Nanobody designs against a DUF3291 domain-containing protein

The target is a DUF3291 domain-containing protein from Bacteroidota.

Target sequence: MIISTTELRVKDLLQLPLFFRLSKASVEQARRAPGNLQVSVRGTLLSGMTLTAWKDEASMMAYRNSGAHAEAMRNLKKVTRRYRTIWYEADGIPNWKEARQKLLQKPFREF

Starting nanobody, numbered sequentially along the chain: EVQLVESGGGLVQPGGSLRLSCAASGVTSSDNPMGWFRQAPGKGREFVATHNTYDGTSRTNYADSVKGRFTISRDNAGNSVYLQMNSLRAEDTAVYYCLFNYYDESNGWYNDNYWGQGTQVTVSS

This is the structural model for those sequences.
Amino acid sequence: MIISTTELRVKDLLQLPLFFRLSKASVEQARRAPGNLQVSVRGTLLSGMTLTAWKDEASMMAYRNSGAHAEAMRNLKKVTRRYRTIWYEADGIPNWKEARQKLLQKPFREF
Amino acid sequence: EVQLVESGGGLVQPGGSLRLSCAASGVTSSDNPMGWFRQAPGKGREFVATHNTYDGTSRTNYADSVKGRFTISRDNAGNSVYLQMNSLRAEDTAVYYCLFNYYDESNGWYNDNYWGQGTQVTVSS
């Protein structure tokens, strides 16, 4: 099983509508994607985290490289102040504390 | 609030069968994934099976260790999930937890997992 976790901060309040549209479309794509096991999202006004579980890496990569998620990645610089992501093999779904601890291994990309 | 009640655990001999049930309450839609995870003594909670639905379409996913032996199913209303466990082995001994993956289409920021309290499965000769 593959766990993918992302943390990001929206650039500012002006980008919030576009950010929500892209984020919602990406979540809906993930829920429908072959091999998706679950989708979890949490956030505040300008900060968010996602946690997705996938049967295998191929399923996760097929999601990431297409559709609404690919569009969101093309707009990352426009809507995002900072972003980090990690994916790894796991036997189970981490809680939010464990997921955030994994993310601490990765530097933020700043825009 | 989502509440989950697991049942159907017990003691069984190797090669035997059990059927687990999980009833969800406090839910308004059947489009939420449900599934089973298990925790053996001294180990983390591991994936067993999921039943994912959206817009009348469903998928099932299984851990390799249970594939061909376990079958996940869901009732017509979508509020209960079942795990048929056949050809049970000692390595299947664990507490089995029901997962409900909540999604609110009107609130894209509230999506999270709900877990049951667990039901014990013991496979012993």

All structures and binding outcomes here are computed predictions, not measurements.

Design 1. Would N52Q and R59W in CDR2, with N113R in CDR3, tighten or loosen the starting binder's predicted grip? Result: Loosen it greatly. In the starting design, which remains the current lead, N52 and R59 hydrogen-bond to the backbone of target N36 and R32 respectively, R59 rests against target P34, and N113 bonds to target Q38. The variant has no reliable pose, and no single replacement can be blamed.

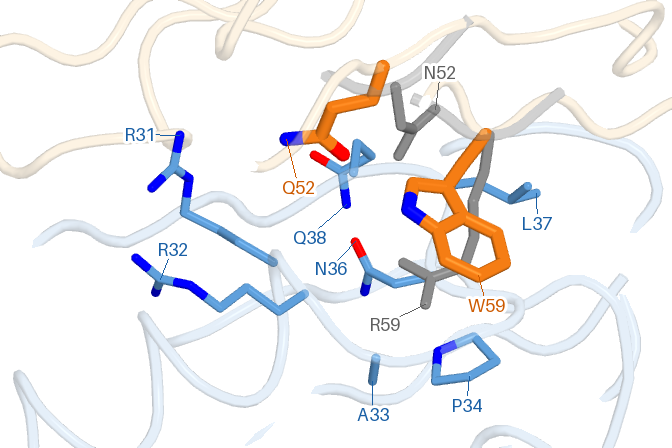
R59W and N52Q, overlaid on the earlier pose near target R32, P34 and N36, with old side chains gray, new ones orange and target residues blue. Dashes in these pictures mark polar contacts in a single prediction; the text counts only contacts that most of the models share.

Design 2. What does Y54F alone, in CDR2, do to predicted affinity? Result: Lowers it sharply. Binder Y54 lies against target R32, and phenylalanine keeps the ring, dropping only the hydroxyl. The contacts do not explain why so small a change leaves no dependable pose.

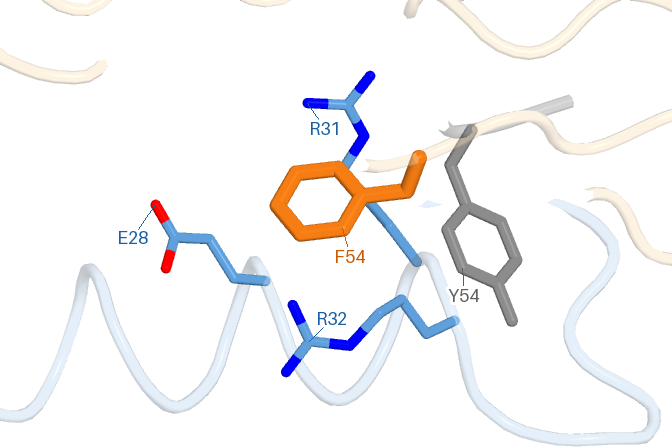
Y54F beside target E28, R31 and R32.

Design 3. Assuming a variant with Y54F and D55E in CDR2 were built, would it be expected to outbind the current lead? Result: Probably not; it would fall far short. Binder D55 forms a salt bridge with target R32, and glutamate keeps the charge on a longer arm. The complex cannot be modelled with confidence, but that is also true of Y54F alone, so glutamate's own effect is unknown.

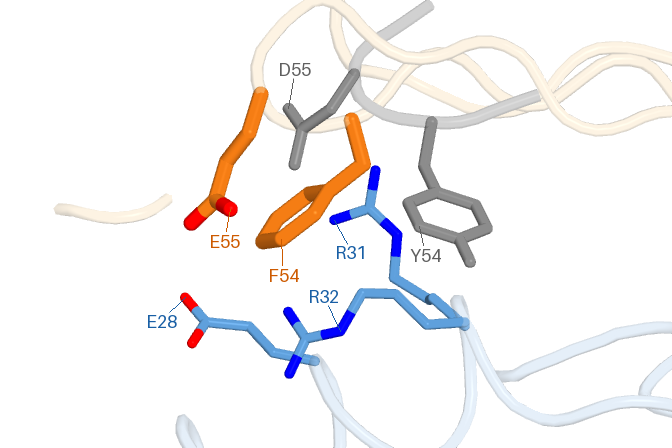
Y54F and D55E near target E28, R31 and R32.

Design 4. Were the binder to carry Y54F with E105P and Y110N in CDR3, how would it fare in the predictions? Result: Likely far better, and it becomes the current lead. F54 lies against target R32 as tyrosine did. P105 gives up a backbone hydrogen bond to target K24 and only grazes K24 and E28, while N110 brushes target V41 where tyrosine had no lasting contact. Binder D112 gains a hydrogen bond to target S40 and nestles against W96. Given design 2, the CDR3 pair probably matters, perhaps by settling the loop's shape, though neither is tested alone.

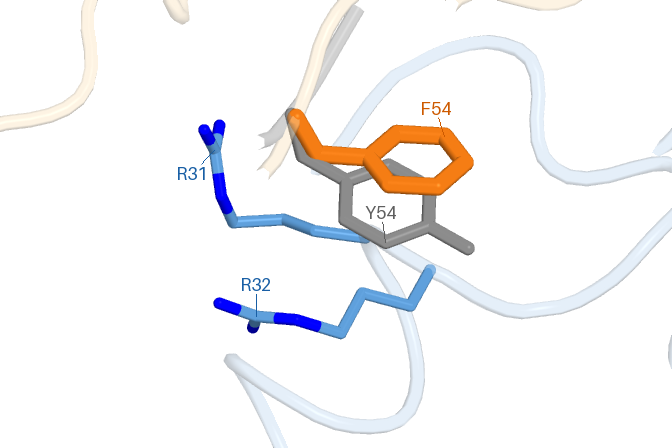
Y54F beside target R31 and R32.

Design 5. Would R59F in CDR2, with Y103D and N110D in CDR3, tighten or loosen the modelled grip? Result: Loosen it greatly, leaving no trustworthy pose. Phenylalanine cannot make R59's hydrogen bonds to the backbone of target R32 and A33. Binder Y103 covers target V27 and R31 and bonds to E28, which aspartate might repel. N110 only brushes target V41. The individual costs cannot be separated.

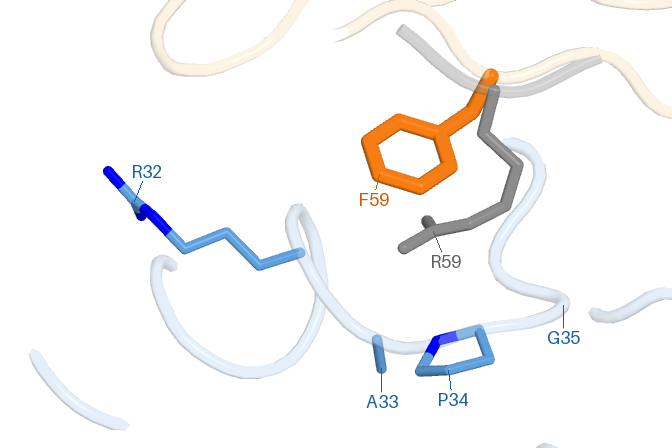
R59F, overlaid on the earlier pose near target R32, A33 and P34.

Design 6. What do N52Y and D55A, both in CDR2, do to predicted affinity? Result: They lower it sharply, and the binder's placement becomes uncertain. N52's small amide bonds to the backbone of target N36 and L37, where a tyrosine ring may not fit. Alanine also cannot keep D55's salt bridge with target R32. Either replacement could contribute.

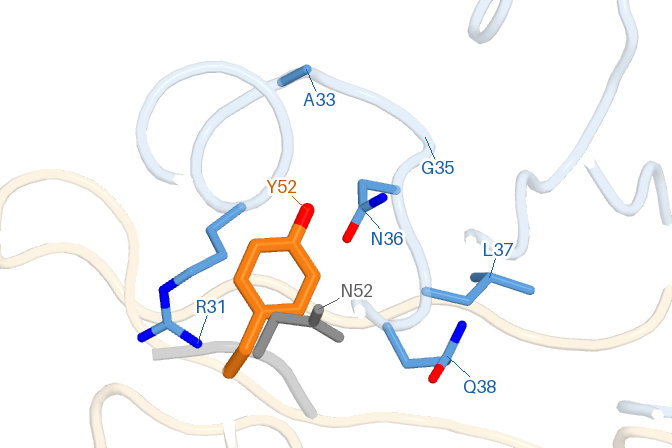
N52Y, overlaid on the earlier pose near target N36 and L37.

Design 7. If Y103R and P105Y were built into CDR3, would the variant be expected to beat the current lead? Result: Probably not; it would trail badly. Arginine would put a positive charge beside target R31, where Y103 lays its ring, and tyrosine removes the proline's constraint on the loop near target K24 and E28. With no reliable pose, both explanations remain conjecture.

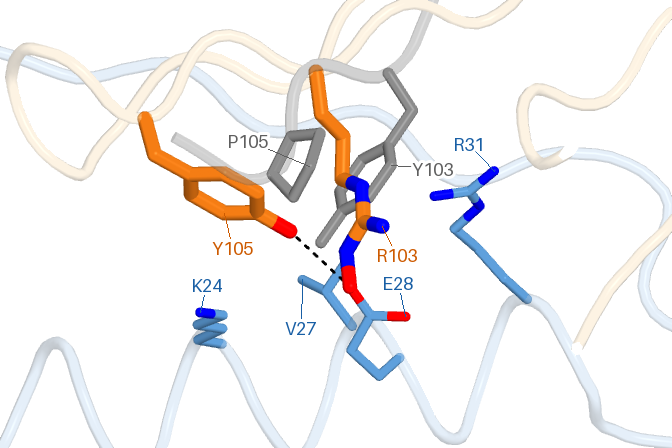
Y103R and P105Y near target K24, V27, E28 and R31.

Design 8. With G108W in CDR3, how would the binder fare in the predictions? Result: Likely better, and this is the new current lead. Glycine only skims target V41, whereas tryptophan spreads across F20, S23, K24 and V27 on a target helix. Burying this largely nonpolar patch apparently outweighs the contacts that binder Y103 loses with target V27, and binder W109 with target F19 and G43.

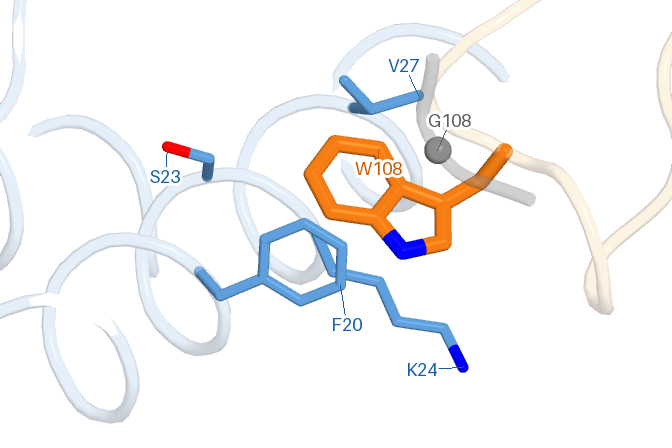
G108W beside target F20, S23, K24 and V27.

Design 9. Would N52F alone, in CDR2, tighten or loosen the predicted grip? Result: Loosen it greatly, with no convincing pose left. Phenylalanine is bulkier than asparagine and cannot supply its hydrogen bond to the backbone of target N36. This isolated replacement suggests that the site needs a compact polar group.

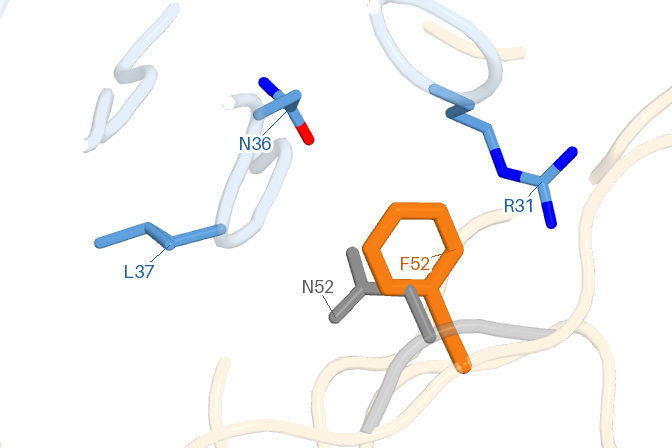
N52F, overlaid on the earlier pose near target R31, N36 and L37.

Design 10. What do N52I in CDR2 and N101V and W108V in CDR3 do to computed affinity? Result: They lower it steeply, and no pose is dependable. Nonpolar side chains cannot reproduce the bonds from binder N52 and N101 to the backbone of target N36 and V39, respectively. Valine at 108 is also probably too small to span target F20 to V27. Any of these could contribute.

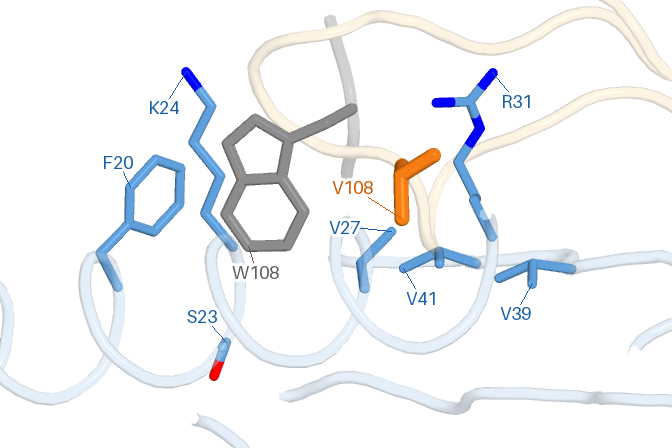
W108V, overlaid on the earlier pose near target F20, S23, K24 and V27.

Design 11. Assuming the CDR3 variant N101T were built, would it be expected to outbind the current lead? Result: Probably not; it would fall far short. N101 sits against target Q38 and bonds to the backbone of V39, but threonine only grazes them. Binder N111 and N113 gain contacts along that strand, while framework F37 and E46 lose theirs with target G92 and D91. Polarity alone seems insufficient at 101; asparagine's reach and shape probably matter.

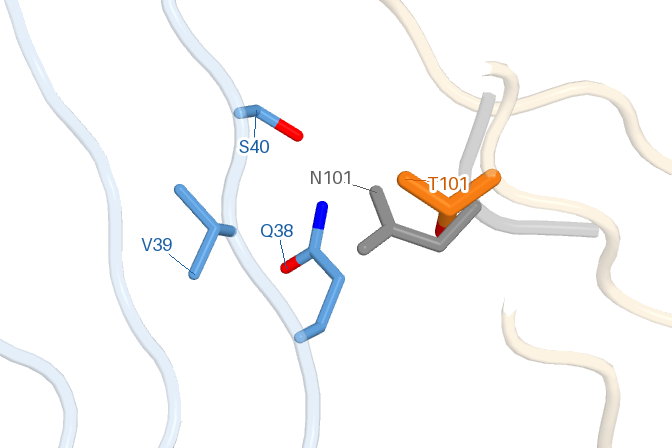
N101T beside target Q38, V39 and S40.

Design 12. Were the binder to carry P33T in CDR1 and T57K in CDR2, how would it fare in the predictions? Result: Likely better, making it the current lead. T33 lightly touches target L37 and Q38, where proline brushed L37, and position 57 has no lasting contact before or after. Elsewhere, binder F37 meets target M1, binder R45 bonds backbone to backbone with target G92, and binder F54 reaches target E28, while binder D31 loses its backbone bond to target R31. The gain may be an indirect reseating, attributable to neither replacement alone.

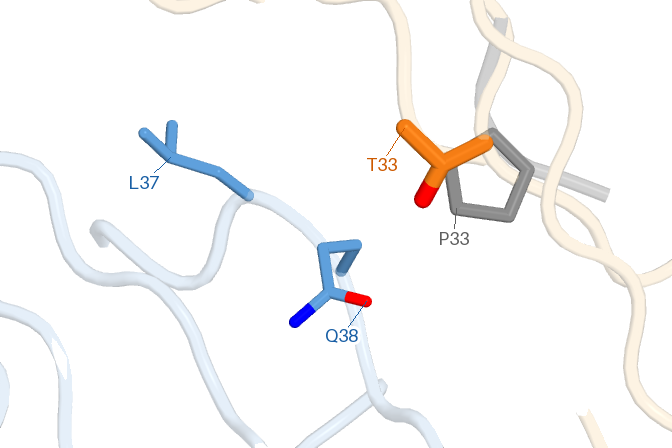
P33T beside target L37 and Q38.

Design 13. Would N101Y and N110V in CDR3 tighten or loosen the modelled grip? Result: Loosen it greatly. Y101 leans on target R31 and V39 but loses asparagine's hydrogen bonds to them, and V110 drops N110's bond to the backbone of target G43. Framework contacts with target M1 and G92 also vanish. New contacts, including a salt bridge from binder D31 to target R31, apparently cannot compensate.

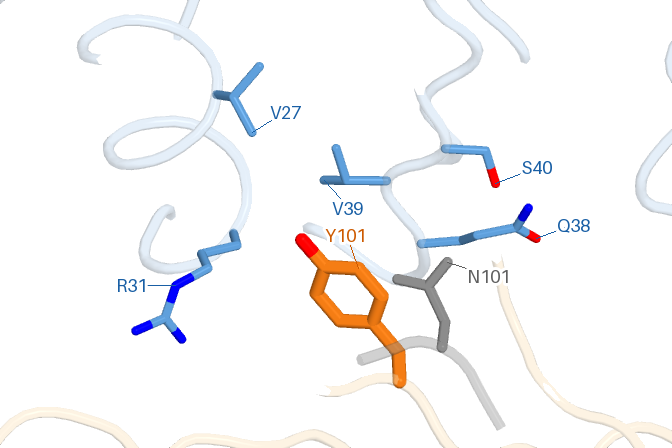
N101Y near target R31, Q38 and V39.

Design 14. What do T33I in CDR1 and P105D and N113E in CDR3 do to predicted affinity? Result: They lower it sharply, leaving the pose unresolved. Binder T33 and P105 touch the target only lightly, whereas N113 hydrogen-bonds to target Q38 and S40. A longer, charged glutamate may disrupt those bonds, or losing proline may unsettle the loop.

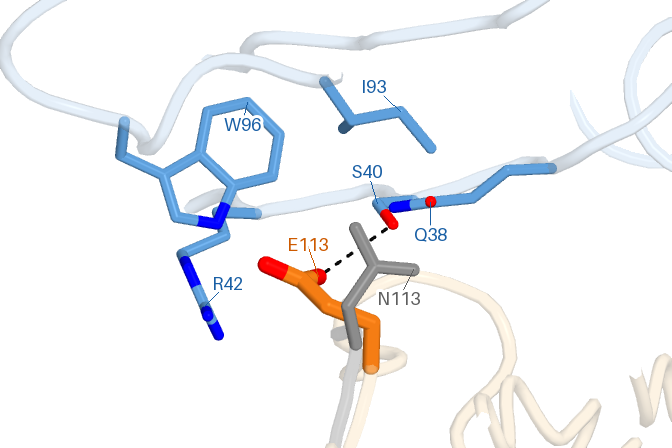
N113E near target Q38, S40 and W96.

Design 15. If F54M in CDR2 and L99E and N101L in CDR3 were built in, would the variant be expected to beat the current lead? Result: Probably not; it would trail badly. M54 keeps contact with target R31 and R32 but loses E28. E99 brings a charge to where leucine grazed the nonpolar target residues L37 and I93. L101 rests on target V39 without asparagine's hydrogen bonds, and framework contacts with target M1, D91 and G92 disappear. The blame may be shared.

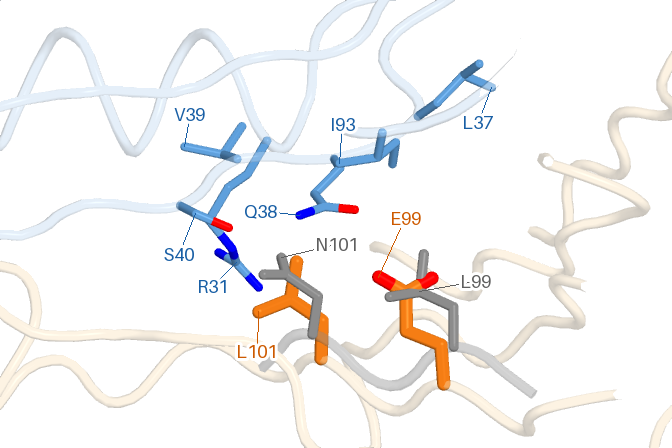
N101L and L99E near target L37, Q38, V39 and I93.

Design 16. With D55G in CDR2 and S106A in CDR3, how would the binder fare in the predictions? Result: Likely on par with the current lead, which is kept. Glycine gives up the salt bridge to target R32, and position 106 stays clear of the target either way. The bridge therefore looks dispensable here, which hints that N52Y is the more harmful replacement in design 6.

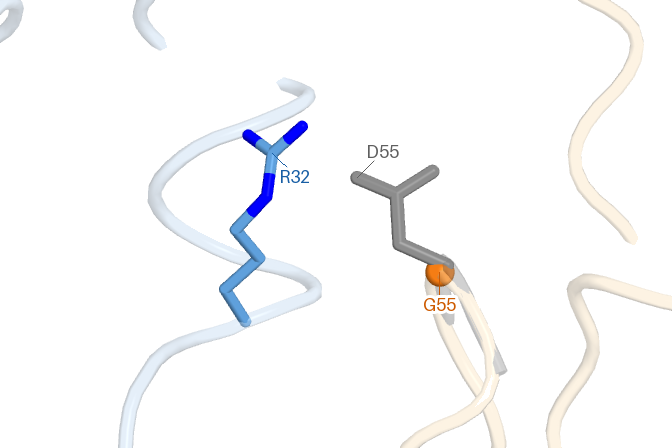
D55G beside target R32.

Design 17. Would T33S in CDR1, with N101W and Y103W in CDR3, tighten or loosen the predicted grip? Result: Loosen it greatly. S33 slips away from target L37 and Q38. W101 still bonds to the backbone of target V39 but loses the bond to R31 and the contact with Q38. W103 covers target K24, V27 and R31 without tyrosine's bond to E28. Framework contacts with target M1 and G92 go too, so the larger rings may shift the whole binder.

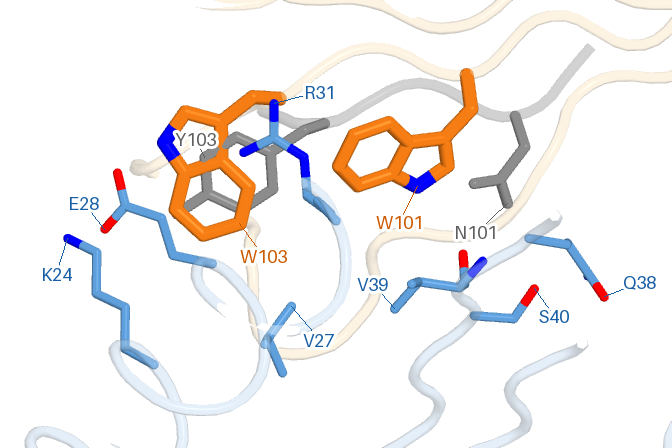
Y103W and N101W near target V27, E28, R31 and V39.

The best design overall is design 12, which carries P33T, Y54F, T57K, E105P, G108W and Y110N. It has a confidently modelled interface and is predicted to bind far better than the starting nanobody.

Final sequence: EVQLVESGGGLVQPGGSLRLSCAASGVTSSDNTMGWFRQAPGKGREFVATHNTFDGKSRTNYADSVKGRFTISRDNAGNSVYLQMNSLRAEDTAVYYCLFNYYDPSNWWNNDNYWGQGTQVTVSS

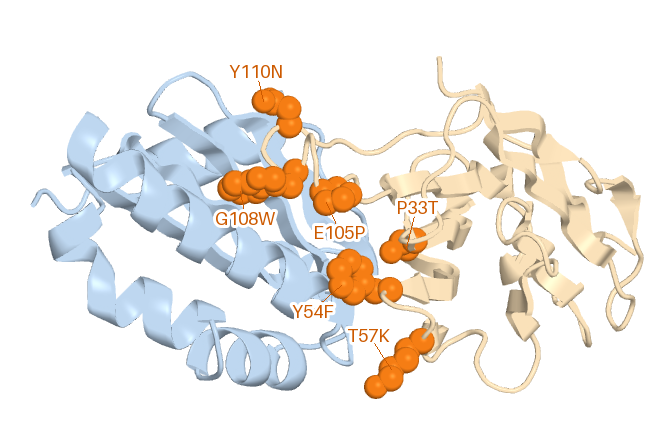
The final complex, with the target pale blue, the binder pale orange and side chains that differ from the start as orange spheres.

The predictions favor aromatic rings against the target's helix and compact polar groups along its backbone. Tryptophan at binder position 108, covering target F20, S23, K24 and V27, is the clearest single gain. Beside it, binder W109 lies on target F19, F20 and V41, and binder Y103 and F54 sit around target E28 and R31. Asparagine is favored at binder positions 52 and 101, bonding to the backbone of target N36 and V39. Binder R59, N110, N111, D112 and N113 add further hydrogen bonds, and framework F37 and F47 pack around target M1, L37 and I93, though none of these is tested alone.

The predictions disfavor replacing N52 or N101, since every design that does so falls far behind, even with polar substitutes. More tentatively, they argue against charged residues at 103 and 113 and against removing R59 or P105. The D55 salt bridge appears optional, and Y54F is favored only in a design that also carries E105P and Y110N.